Swapping residues in an antibody Fv against the cement protein Gp24

The starting design is an antibody Fv, modelled with loops from both its heavy chain (HC) and light chain (LC) resting on a loop-rich face of Gp24, a structural cement protein from Oceaniglobus.

The target sequence is: MAVQSTYAETMPVALNGMIANTEPNVLISREVQTAAIGFGKVVKQGTADKQVQAATAANDVVRGITVRDQSATGDEFAVADSALVMTKGVIWVTAFDTVVAGAPVYMRVAGGAGKFTDTTTDNLAIPGAIFETSGAADELVAIRLG

The starting Fv is: VH: QVQLQESGPGLVAPSQSLSITCTVSGFSLSQYDVNWVRQPPGKGLEWLGMIAAKGDTFYNSALKSRLSISKDNSKSQVFLKMNSLHTDDTARYYCARDTVDGGFYWGQGTTVTVSS VL: DIVLTQSPASLSASVGETVTITCRASGNIDGYLAWYQQKQGKSPQLLVYYASDLVDGVPSRFSGSGSGTQYSLKINSLQPDDFGSYYCQHDFTTPFTFGGGTKLEIK

In silico complex, binder last:
Amino acid sequence: MAVQSTYAETMPVALNGMIANTEPNVLISREVQTAAIGFGKVVKQGTADKQVQAATAANDVVRGITVRDQSATGDEFAVADSALVMTKGVIWVTAFDTVVAGAPVYMRVAGGAGKFTDTTTDNLAIPGAIFETSGAADELVAIRLG
Amino acid sequence: QVQLQESGPGLVAPSQSLSITCTVSGFSLSQYDVNWVRQPPGKGLEWLGMIAAKGDTFYNSALKSRLSISKDNSKSQVFLKMNSLHTDDTARYYCARDTVDGGFYWGQGTTVTVSS
Amino acid sequence: DIVLTQSPASLSASVGETVTITCRASGNIDGYLAWYQQKQGKSPQLLVYYASDLVDGVPSRFSGSGSGTQYSLKINSLQPDDFGSYYCQHDFTTPFTFGGGTKLEIK
């Protein structure tokens, strides 16, 4: 998997969970609790102050989105490892369906779970987040957190 | 309260086209995805495709050249069409809606037999 | 496409035994895996979602586990009502493929 691929007169290859630009951002470190968490995934508060878990339910309390870490084995953060979590900034994530720049951001809870949409019903709201780019289903799109 | 009901032709000749209608109640097609799944007699489940709330369609790679999914939100109906039927397309066909728990609300299914 | 390889394809066991069914994904699915039970002539019924979360009303003798590409469903102390077919499915990315199924039969 390429972290970045540079082509003459083309955009670099984006990957799920990559920081999308050089604007200032806020990253926090949190211990992965219970189960491994992939990149570009919404996390919720864990049972201890410095822990997080993958968000899976519409009423979970969002802590941020996991940032891709090139040093992590298996394209995920293992249980008990420190995960990088973005709380503010712009990050590449995978759209579930067609999304429009400027729309509020939700995470799918079921059927394409963990992917992002601007459809509200039974999905997990990402507070204050907006889509920075538009995109079609399964395309990478940028979202602005915080 | 959530209900999905499949309605299809029952018996269809090979090389013809299959049309199945899924009529839904208790939810809006503008807000929920609908999936299609089939199960040949005595065999496993096969995901066929999906139409998302916003109208995006997704298809099983092996079947996509023969499948078309569409819907009419105002009639609460989702349509599955499959061209160039083979006897191997004999199956029970289900429509299903996603649940908040990560699975599906299933219709009862409709059996389609492809035979001359 | 992500292929789910489910094993065993069939399994004979007695009431009271503990059995484990496995589901291996051809690529990482980040825990987005569900388990279904299907009785003869019925629609599939969801047992487990997100690898390990039980649906309300499912007996606690069922448990799911796994991450990445490796997942399992364990049934402790089999009851007569547990015999039937079991399927895994991922909902990580389309196509939302199913495993080949496991037929659990009375010995």
């Amino acid at each position: 998997m390429a972290v970045q691929s540079t082509y003459a007169e083309t955009m670099p290859v984006a990957l799920n969970g990559m920081i999308a630009n050089t604007e200032p951002n806020v990253l926090i470190s949190r211990e992965v609790q219970t189960a491994a968490i992939g990149f570009g995934k919404v996390v919720k508060q864990g049972t201890a102050d410095k822990q997080v878990q993958a968000a899976t339910a519409a009423n979970d309390v969002v802590r941020g989105i996991t940032v891709r870490d090139q040093s992590a084995t298996g394209d995920e953060f293992a249980v008990a490892d420190s995960a990088l979590v973005m709380t503010k900034g712009v990050i590449w994530v995978t759209a579930f369906d067609t999304v429009v720049a400027g729309a509020p951001v939700y995470m799918r809870v079921a059927g394409g779970a963990g992917k992002f949409t601007d459809t509200t019903t039974d999905n997990l709201a990402i507070p204050g987040a907006i889509f920075e780019t538009s995109g079609a289903a399964d395309e990478l799109v940028a979202i602005r957190l915080g | 309260q959530v209900q999905l009901q499949e309605s299809g032709p029952g018996l269809v000749a090979p090389s013809q086209s299959l049309s199945i209608t899924c009529t839904v109640s208790g939810f809006s097609l503008s807000q929920y995805d609908v999936n299609w799944v089939r199960q040949p007699p005595g065999k496993g489940l096969e995901w066929l495709g999906m139409i998302a709330a916003k109208g995006d369609t997704f298809y099983n790679s092996a079947l996509k050249s023969r499948l078309s999914i569409s819907k009419d939100n105002s009639k609460s109906q989702v349509f599955l069409k499959m061209n160039s039927l083979h006897t191997d397309d004999t199956a029970r066909y289900y429509c299903a809606r996603d649940t908040v728990d990560g699975g599906f609300y299933w219709g009862q299914g409709t059996t389609v037999t492809v035979s001359s | 496409d992500i292929v789910l390889t489910q094993s065993p394809a069939s399994l004979s066991a007695s009431v009271g035994e503990t059995v484990t069914i496995t589901c291996r994904a051809s690529g990482n699915i980040d825990g987005y895996l569900a388990w279904y039970q299907q009785k003869q002539g019925k629609s599939p019924q969801l047992l487990v979602y997100y690898a390990s979360d039980l649906v309300d009303g499912v007996p606690s003798r069922f448990s799911g586990s796994g991450s990445g590409t490796q997942y399992s469903l364990k049934i402790n102390s089999l009851q007569p009502d547990d015999f039937g077919s079991y399927y895994c499915q991922h909902d990580f990315t389309t196509p939302f493929t199913f495993g080949g199924g496991t037929k659990l039969e009375i010995k």

Numbering runs sequentially along each chain, and residues marked HC or LC belong to the antibody. Every structure and every change in binding described here comes from a computer model assessing predicted interfaces, and none is measured.

HC Asp33 and HC Asp98 form salt bridges with target Arg108, while HC Lys54 pairs with target Asp118. HC Asp33 and HC Met50 pack against target Phe96, and HC Gln31 and HC Tyr32 cover target Thr121 and Asp122. The third LC loop lies along target Gly111 to Lys115, and the first reaches target Lys41 and Glu76. Each variant is made from the running best and compared with it.

The first variant, HC p.Met50Tyr + LC p.Asp30Ile, ranks far lower. HC Met50 packs on target Phe96 in the starting design, and LC Asp30 forms a salt bridge with target Lys41. The variant yields no reliable pose, so its contacts cannot be read. A rigid tyrosine may fit poorly where a flexible methionine sits, or isoleucine may be ill suited to charged surroundings, but the two effects cannot be separated.

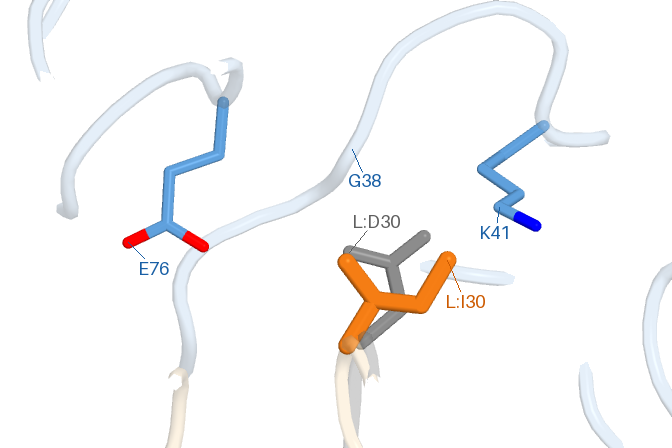
LC p.Asp30Ile laid onto the earlier design's pose near target Gly38, Lys41 and Glu76, with the old side chain gray, the new one orange and target residues blue. Dashes in these pictures mark polar contacts in a single prediction; some don't hold up in repeat predictions, and the text doesn't count them.

LC p.Asp30Arg is predicted to strengthen binding. The aspartate pairs with target Lys41, but at the price of lying close to the like charge of target Glu76. Arginine gives up the lysine, forms a salt bridge with Glu76, hydrogen bonds to the backbone of target Asp75 and packs on target Gly38. Elsewhere, HC Lys54 gains packing on target Asp97. Relieving the repulsion between two acids is a plausible source of the gain, and this variant becomes the running best.

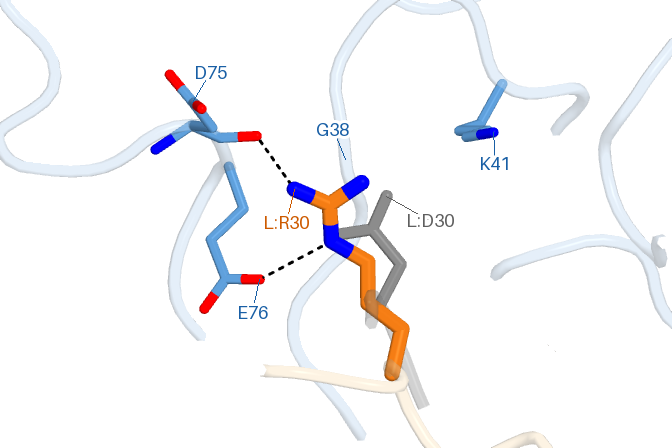
LC p.Asp30Arg beside target Gly38, Lys41, Asp75 and Glu76.

With HC p.Ser30Ala + HC p.Val100Pro, the modelled interaction is essentially unchanged. HC position 30 has no persistent contact as either serine or alanine. In the third HC loop, proline packs on target Asp122 just as valine does, so one compact nonpolar residue seems able to stand in for another. Neither swap is kept.

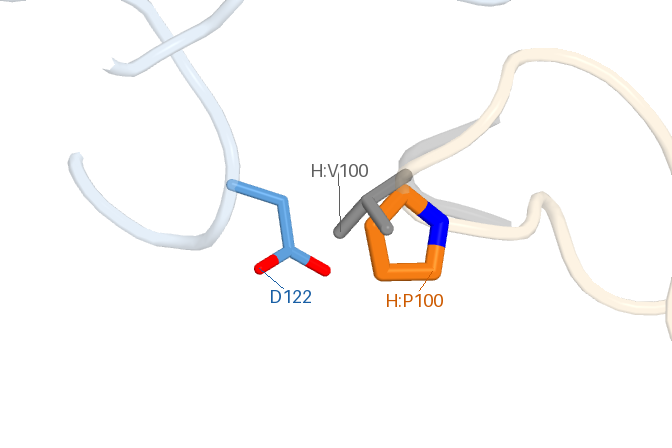
HC p.Val100Pro next to target Asp122.

HC p.Thr99Phe ranks about level with the running best. The threonine only grazes target Ala110, and the phenylalanine finds no lasting partner at all. An aromatic ring presumably needs a surface to lie against before it can contribute, and the threonine stays.

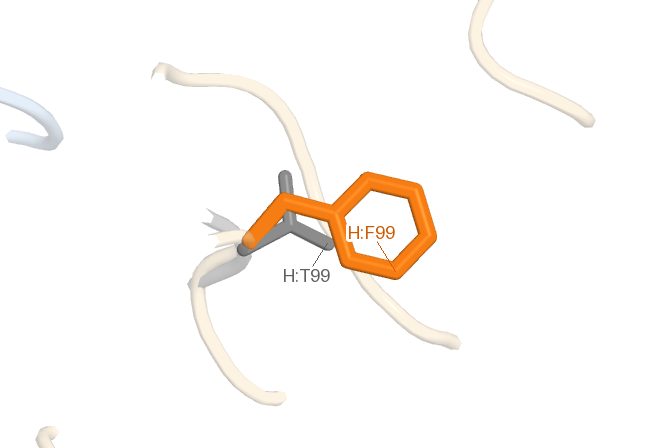
HC p.Thr99Phe, with no target residue near enough to be drawn.

The variant LC p.Tyr32Asn + LC p.Thr93Asp is superior by the score. LC Thr93 hydrogen bonds to target Lys115, and aspartate turns that contact into a salt bridge, although it also sits near target Asp138. LC Tyr32 packs on target Ala113, which the smaller asparagine hardly reaches. LC Asn28 loses a hydrogen bond to target Glu76, and LC Arg30 loses its contacts with target Gly38 and Asp75. The new charge pair is the most visible compensation, but neither swap is tested alone. Both go into the running best.

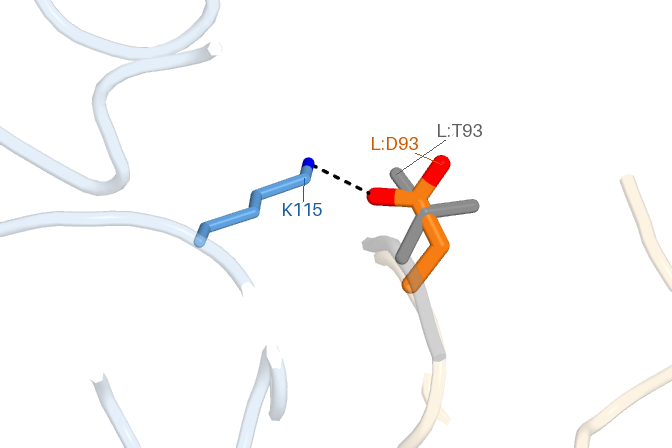
LC p.Thr93Asp facing target Lys115.

For HC p.Val100Phe + LC p.Asp91Ala, the modelled interaction gets weaker. LC Asp91 packs on target Gly111 and hydrogen bonds to its backbone. Alanine loses both contacts and keeps only the main-chain bond to target Gly112. Meanwhile the phenylalanine at HC position 100 packs on target Ala110 instead of Asp122. New contacts from HC Phe58 to target Phe96 and from LC Tyr50 to the backbone of target Val109 do not make up the difference. Glycine-rich loops leave their backbone exposed to polar partners, so losing the aspartate may matter, though the phenylalanine could share the cost.

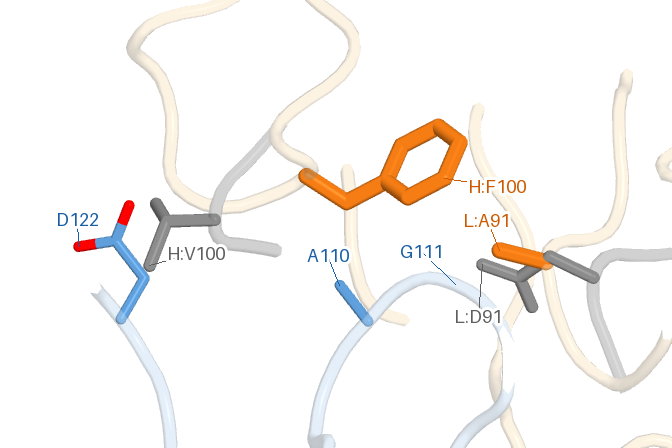
LC p.Asp91Ala + HC p.Val100Phe with target Ala110, Gly111 and Asp122.

HC p.Val100Glu is predicted to leave binding about the same. Glutamate packs on target Asp122 as valine does. One might expect a penalty for placing two acids together, but the long side chain may let its charge turn toward solvent. The running best keeps its valine.

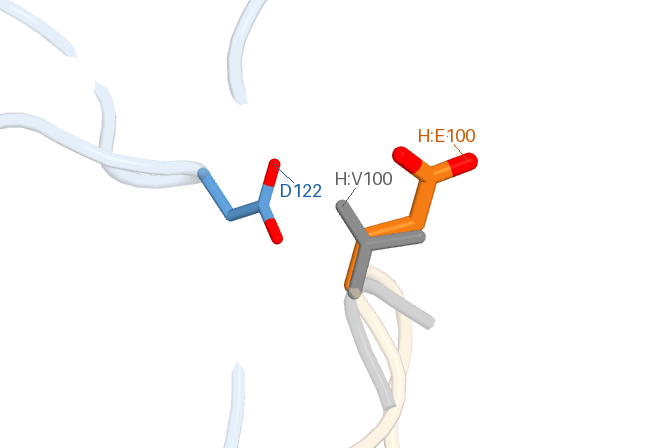
HC p.Val100Glu alongside target Asp122.

LC p.Arg30His is neither superior nor inferior by the score. In the running best, the arginine hydrogen bonds to the backbone of target Ala36 and forms a salt bridge with target Glu76. Histidine only brushes these two, while HC Asp33 regains packing on target Phe96. Since the salt bridge can go at no evident cost, the earlier gain at this position may owe more to removing the aspartate than to adding a positive charge. Arginine is retained.

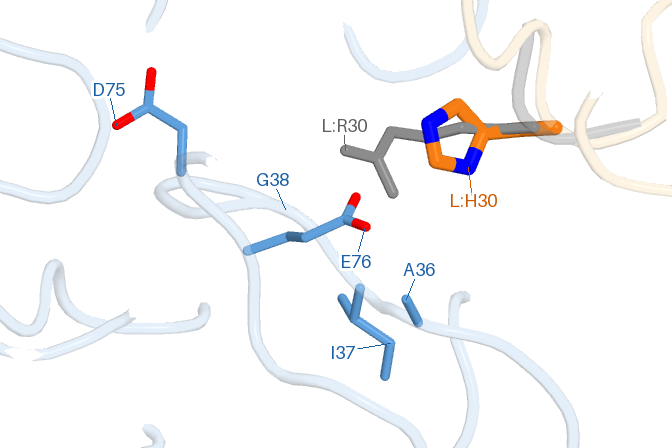
LC p.Arg30His among target Ala36, Ile37, Gly38, Asp75 and Glu76.

HC p.Lys54Asn + LC p.Phe92Ser is predicted to weaken binding greatly. HC Lys54, in the second HC loop, packs on target Asp97, hydrogen bonds to the backbone of target Thr98 and forms a salt bridge with target Asp118. The shorter, uncharged asparagine keeps only the packing, and HC Asp56 also slips off target Ala137. LC position 92 makes only glancing contact with target Gly112 and Ala113 either way. The contacts point to the lost lysine, although removing the LC aromatic ring could also unsettle its loop.

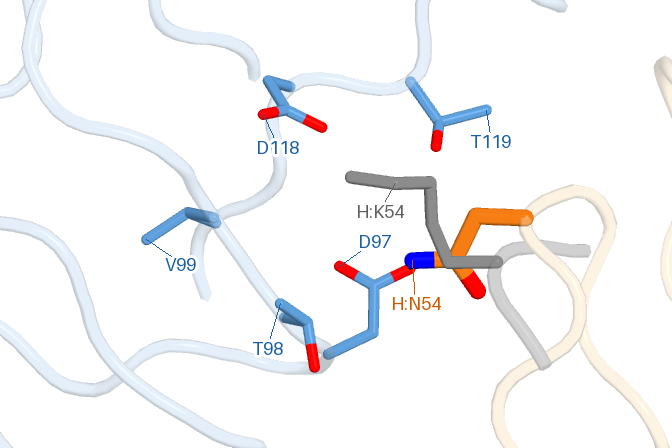
HC p.Lys54Asn with target Asp97, Thr98, Val99, Asp118 and Thr119.

LC p.Arg30Glu + LC p.Asn32Tyr is far inferior by the score. Glutamate abandons the arginine's contacts with target Ala36 and Glu76 and pairs with target Lys41, much as the original aspartate does. The restored tyrosine packs on target Ala113 and Gly114, where asparagine has almost no contact, and packing is also gained by HC Asp33 on target Phe96 and LC Phe96 on target Gly112. The added packing evidently does not rescue the design. The result fits the idea that an acid is unwelcome at LC position 30, but it also undoes one of two swaps that helped together, so the tyrosine may contribute.

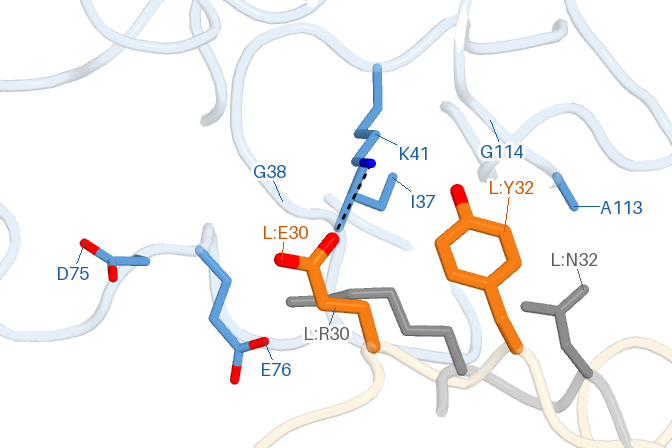
LC p.Arg30Glu + LC p.Asn32Tyr near target Gly38, Lys41, Glu76, Ala113 and Gly114.

The pair LC p.Asp91His + LC p.Phe96Leu ranks lower. Both original side chains pack on target Gly111, and the aspartate also hydrogen bonds to its backbone. Histidine is left with a single main-chain bond to Gly111, and leucine scarcely reaches it. HC Phe58 picks up target Phe96 and LC Phe92 gains a backbone bond to target Ala113, without offsetting the loss. A looser fit around the glycine loop is the likely explanation, with either swap possibly responsible.

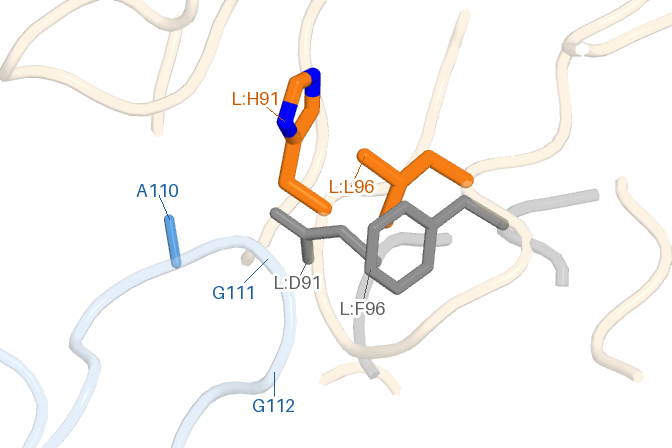
LC p.Asp91His + LC p.Phe96Leu against target Ala110, Gly111 and Gly112.

Under HC p.Lys54Leu + LC p.Arg30Ser, the modelled interaction gets much weaker. No dependable pose emerges, so there are no new contacts to inspect. Leucine cannot supply the lysine's salt bridge to target Asp118 or its side-chain hydrogen bonding near target Thr98, and serine cannot reproduce the arginine's salt bridge to target Glu76. Because histidine is tolerated at LC position 30, the lysine is the stronger suspect, though serine is never tested alone.

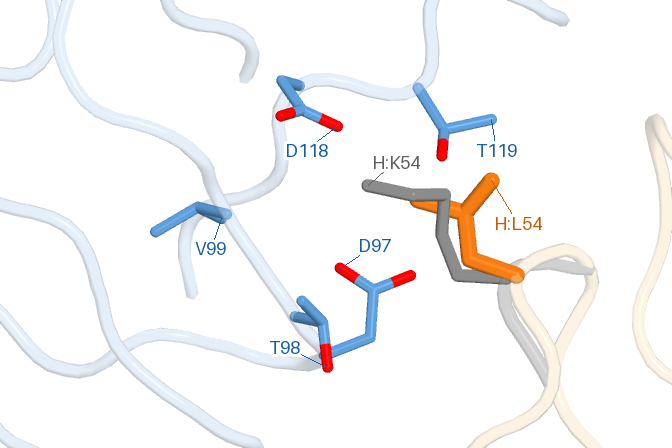
HC p.Lys54Leu laid onto the earlier design's pose near target Asp97, Thr98, Val99, Asp118 and Thr119.

HC p.Phe58Tyr + LC p.Asp93Glu is inferior by the score. Tyrosine preserves the phenylalanine's packing on target Ala137 and adds a hydrogen bond to the backbone of target Phe96. Glutamate, however, loses the aspartate's salt bridge and makes only marginal contact with target Lys115. The charge is the same, so the extra methylene probably misplaces the carboxylate, although a cost from the tyrosine cannot be excluded.

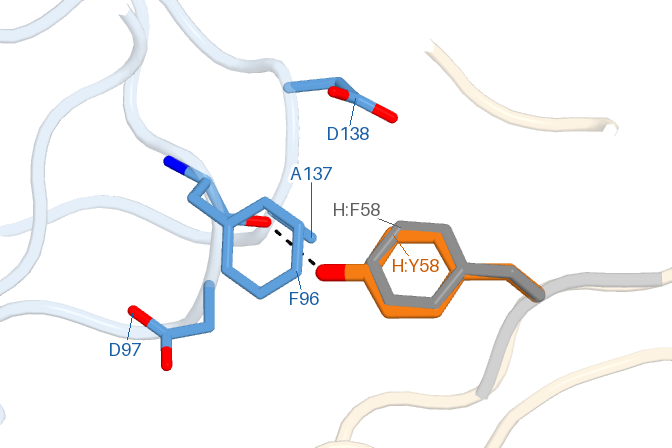
HC p.Phe58Tyr with target Phe96, Asp97, Ala137 and Asp138.

The variant HC p.Val100Glu + HC p.Asp101Tyr ranks higher. Glutamate keeps the valine's packing on target Asp122, now with the like charges close together. HC position 101 only skims target Ala110, whether aspartate or tyrosine, and HC Asp33 again packs on target Phe96. Since the glutamate alone makes no difference on this same background, the tyrosine appears to bring the gain, alone or in concert with it. The contacts do little to explain why. Both swaps join the running best.

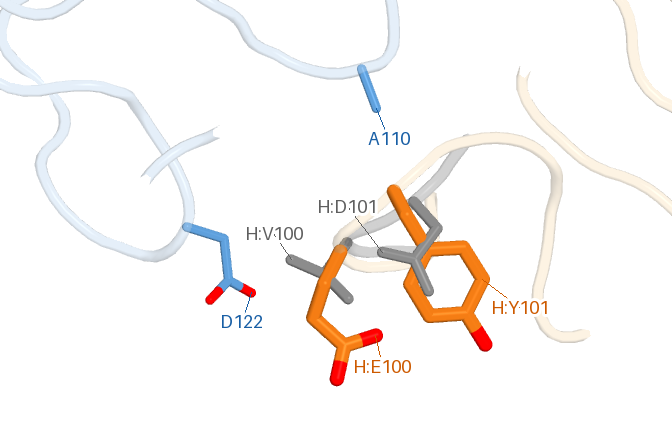
HC p.Val100Glu + HC p.Asp101Tyr near target Ala110 and Asp122.

HC p.Ala53Lys + LC p.Asn28Arg is predicted to weaken binding sharply. LC Asn28 has only slight contact with target Glu76, and arginine packs on it and forms a salt bridge. HC Ala53 sits lightly against target Thr119, and lysine packs there but brings its charge close to target Arg108. HC Lys54 shifts its packing from target Asp97 to Thr119, HC Gln31 loses its hydrogen bond to target Thr121, and HC Asp33 leaves target Phe96. Crowding and repulsion in the HC site probably outweigh the new LC salt bridge, and the variant is dropped.

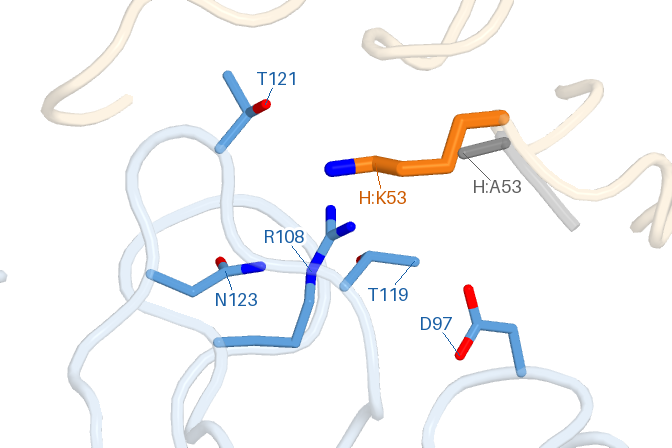
HC p.Ala53Lys amid target Asp97, Arg108, Thr119, Thr121 and Asn123.

The overall best carries HC p.Val100Glu + HC p.Asp101Tyr + LC p.Asp30Arg + LC p.Tyr32Asn + LC p.Thr93Asp. It ranks far higher than the starting design, and its interface is predicted with confidence.

Its sequence is: VH: QVQLQESGPGLVAPSQSLSITCTVSGFSLSQYDVNWVRQPPGKGLEWLGMIAAKGDTFYNSALKSRLSISKDNSKSQVFLKMNSLHTDDTARYYCARDTEYGGFYWGQGTTVTVSS VL: DIVLTQSPASLSASVGETVTITCRASGNIRGNLAWYQQKQGKSPQLLVYYASDLVDGVPSRFSGSGSGTQYSLKINSLQPDDFGSYYCQHDFDTPFTFGGGTKLEIK

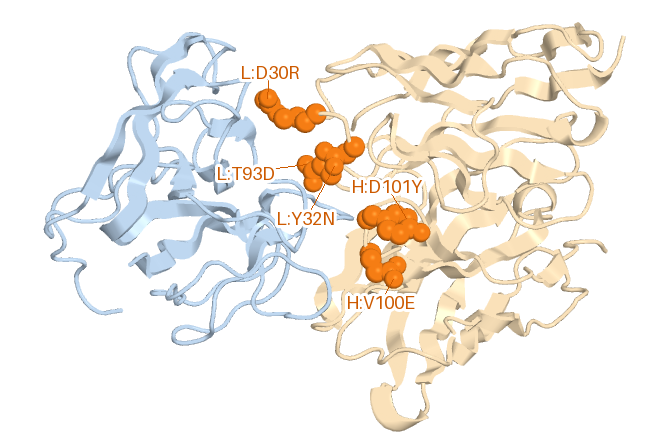
The whole final complex, with the target pale blue, the Fv pale orange and side chains that differ from the start shown as orange spheres.

The predictions favor a binder that matches this target's charges locally and fits its exposed backbone. They keep lysine at HC position 54 for target Asp118 and Thr98, and aspartate at LC position 91 with phenylalanine at LC position 96 for the Gly111 loop. They prefer aspartate at LC position 93 for target Lys115, accompanied by asparagine at LC position 32, and arginine or histidine at LC position 30 near target Glu76. Most of these preferences rest on paired swaps. HC Asp33 and HC Asp98 hold target Arg108 in both the starting and final designs but are never varied, and HC Met50 remains against target Phe96. HC position 100 accepts valine, proline or glutamate, and tyrosine at HC position 101 is favored alongside the glutamate. The predictions argue against an acid at LC position 30, a neutral residue at HC position 54, a longer acid at LC position 93, loosening the hold on the glycine loop, and a bulky positive residue at HC position 53 beside target Arg108.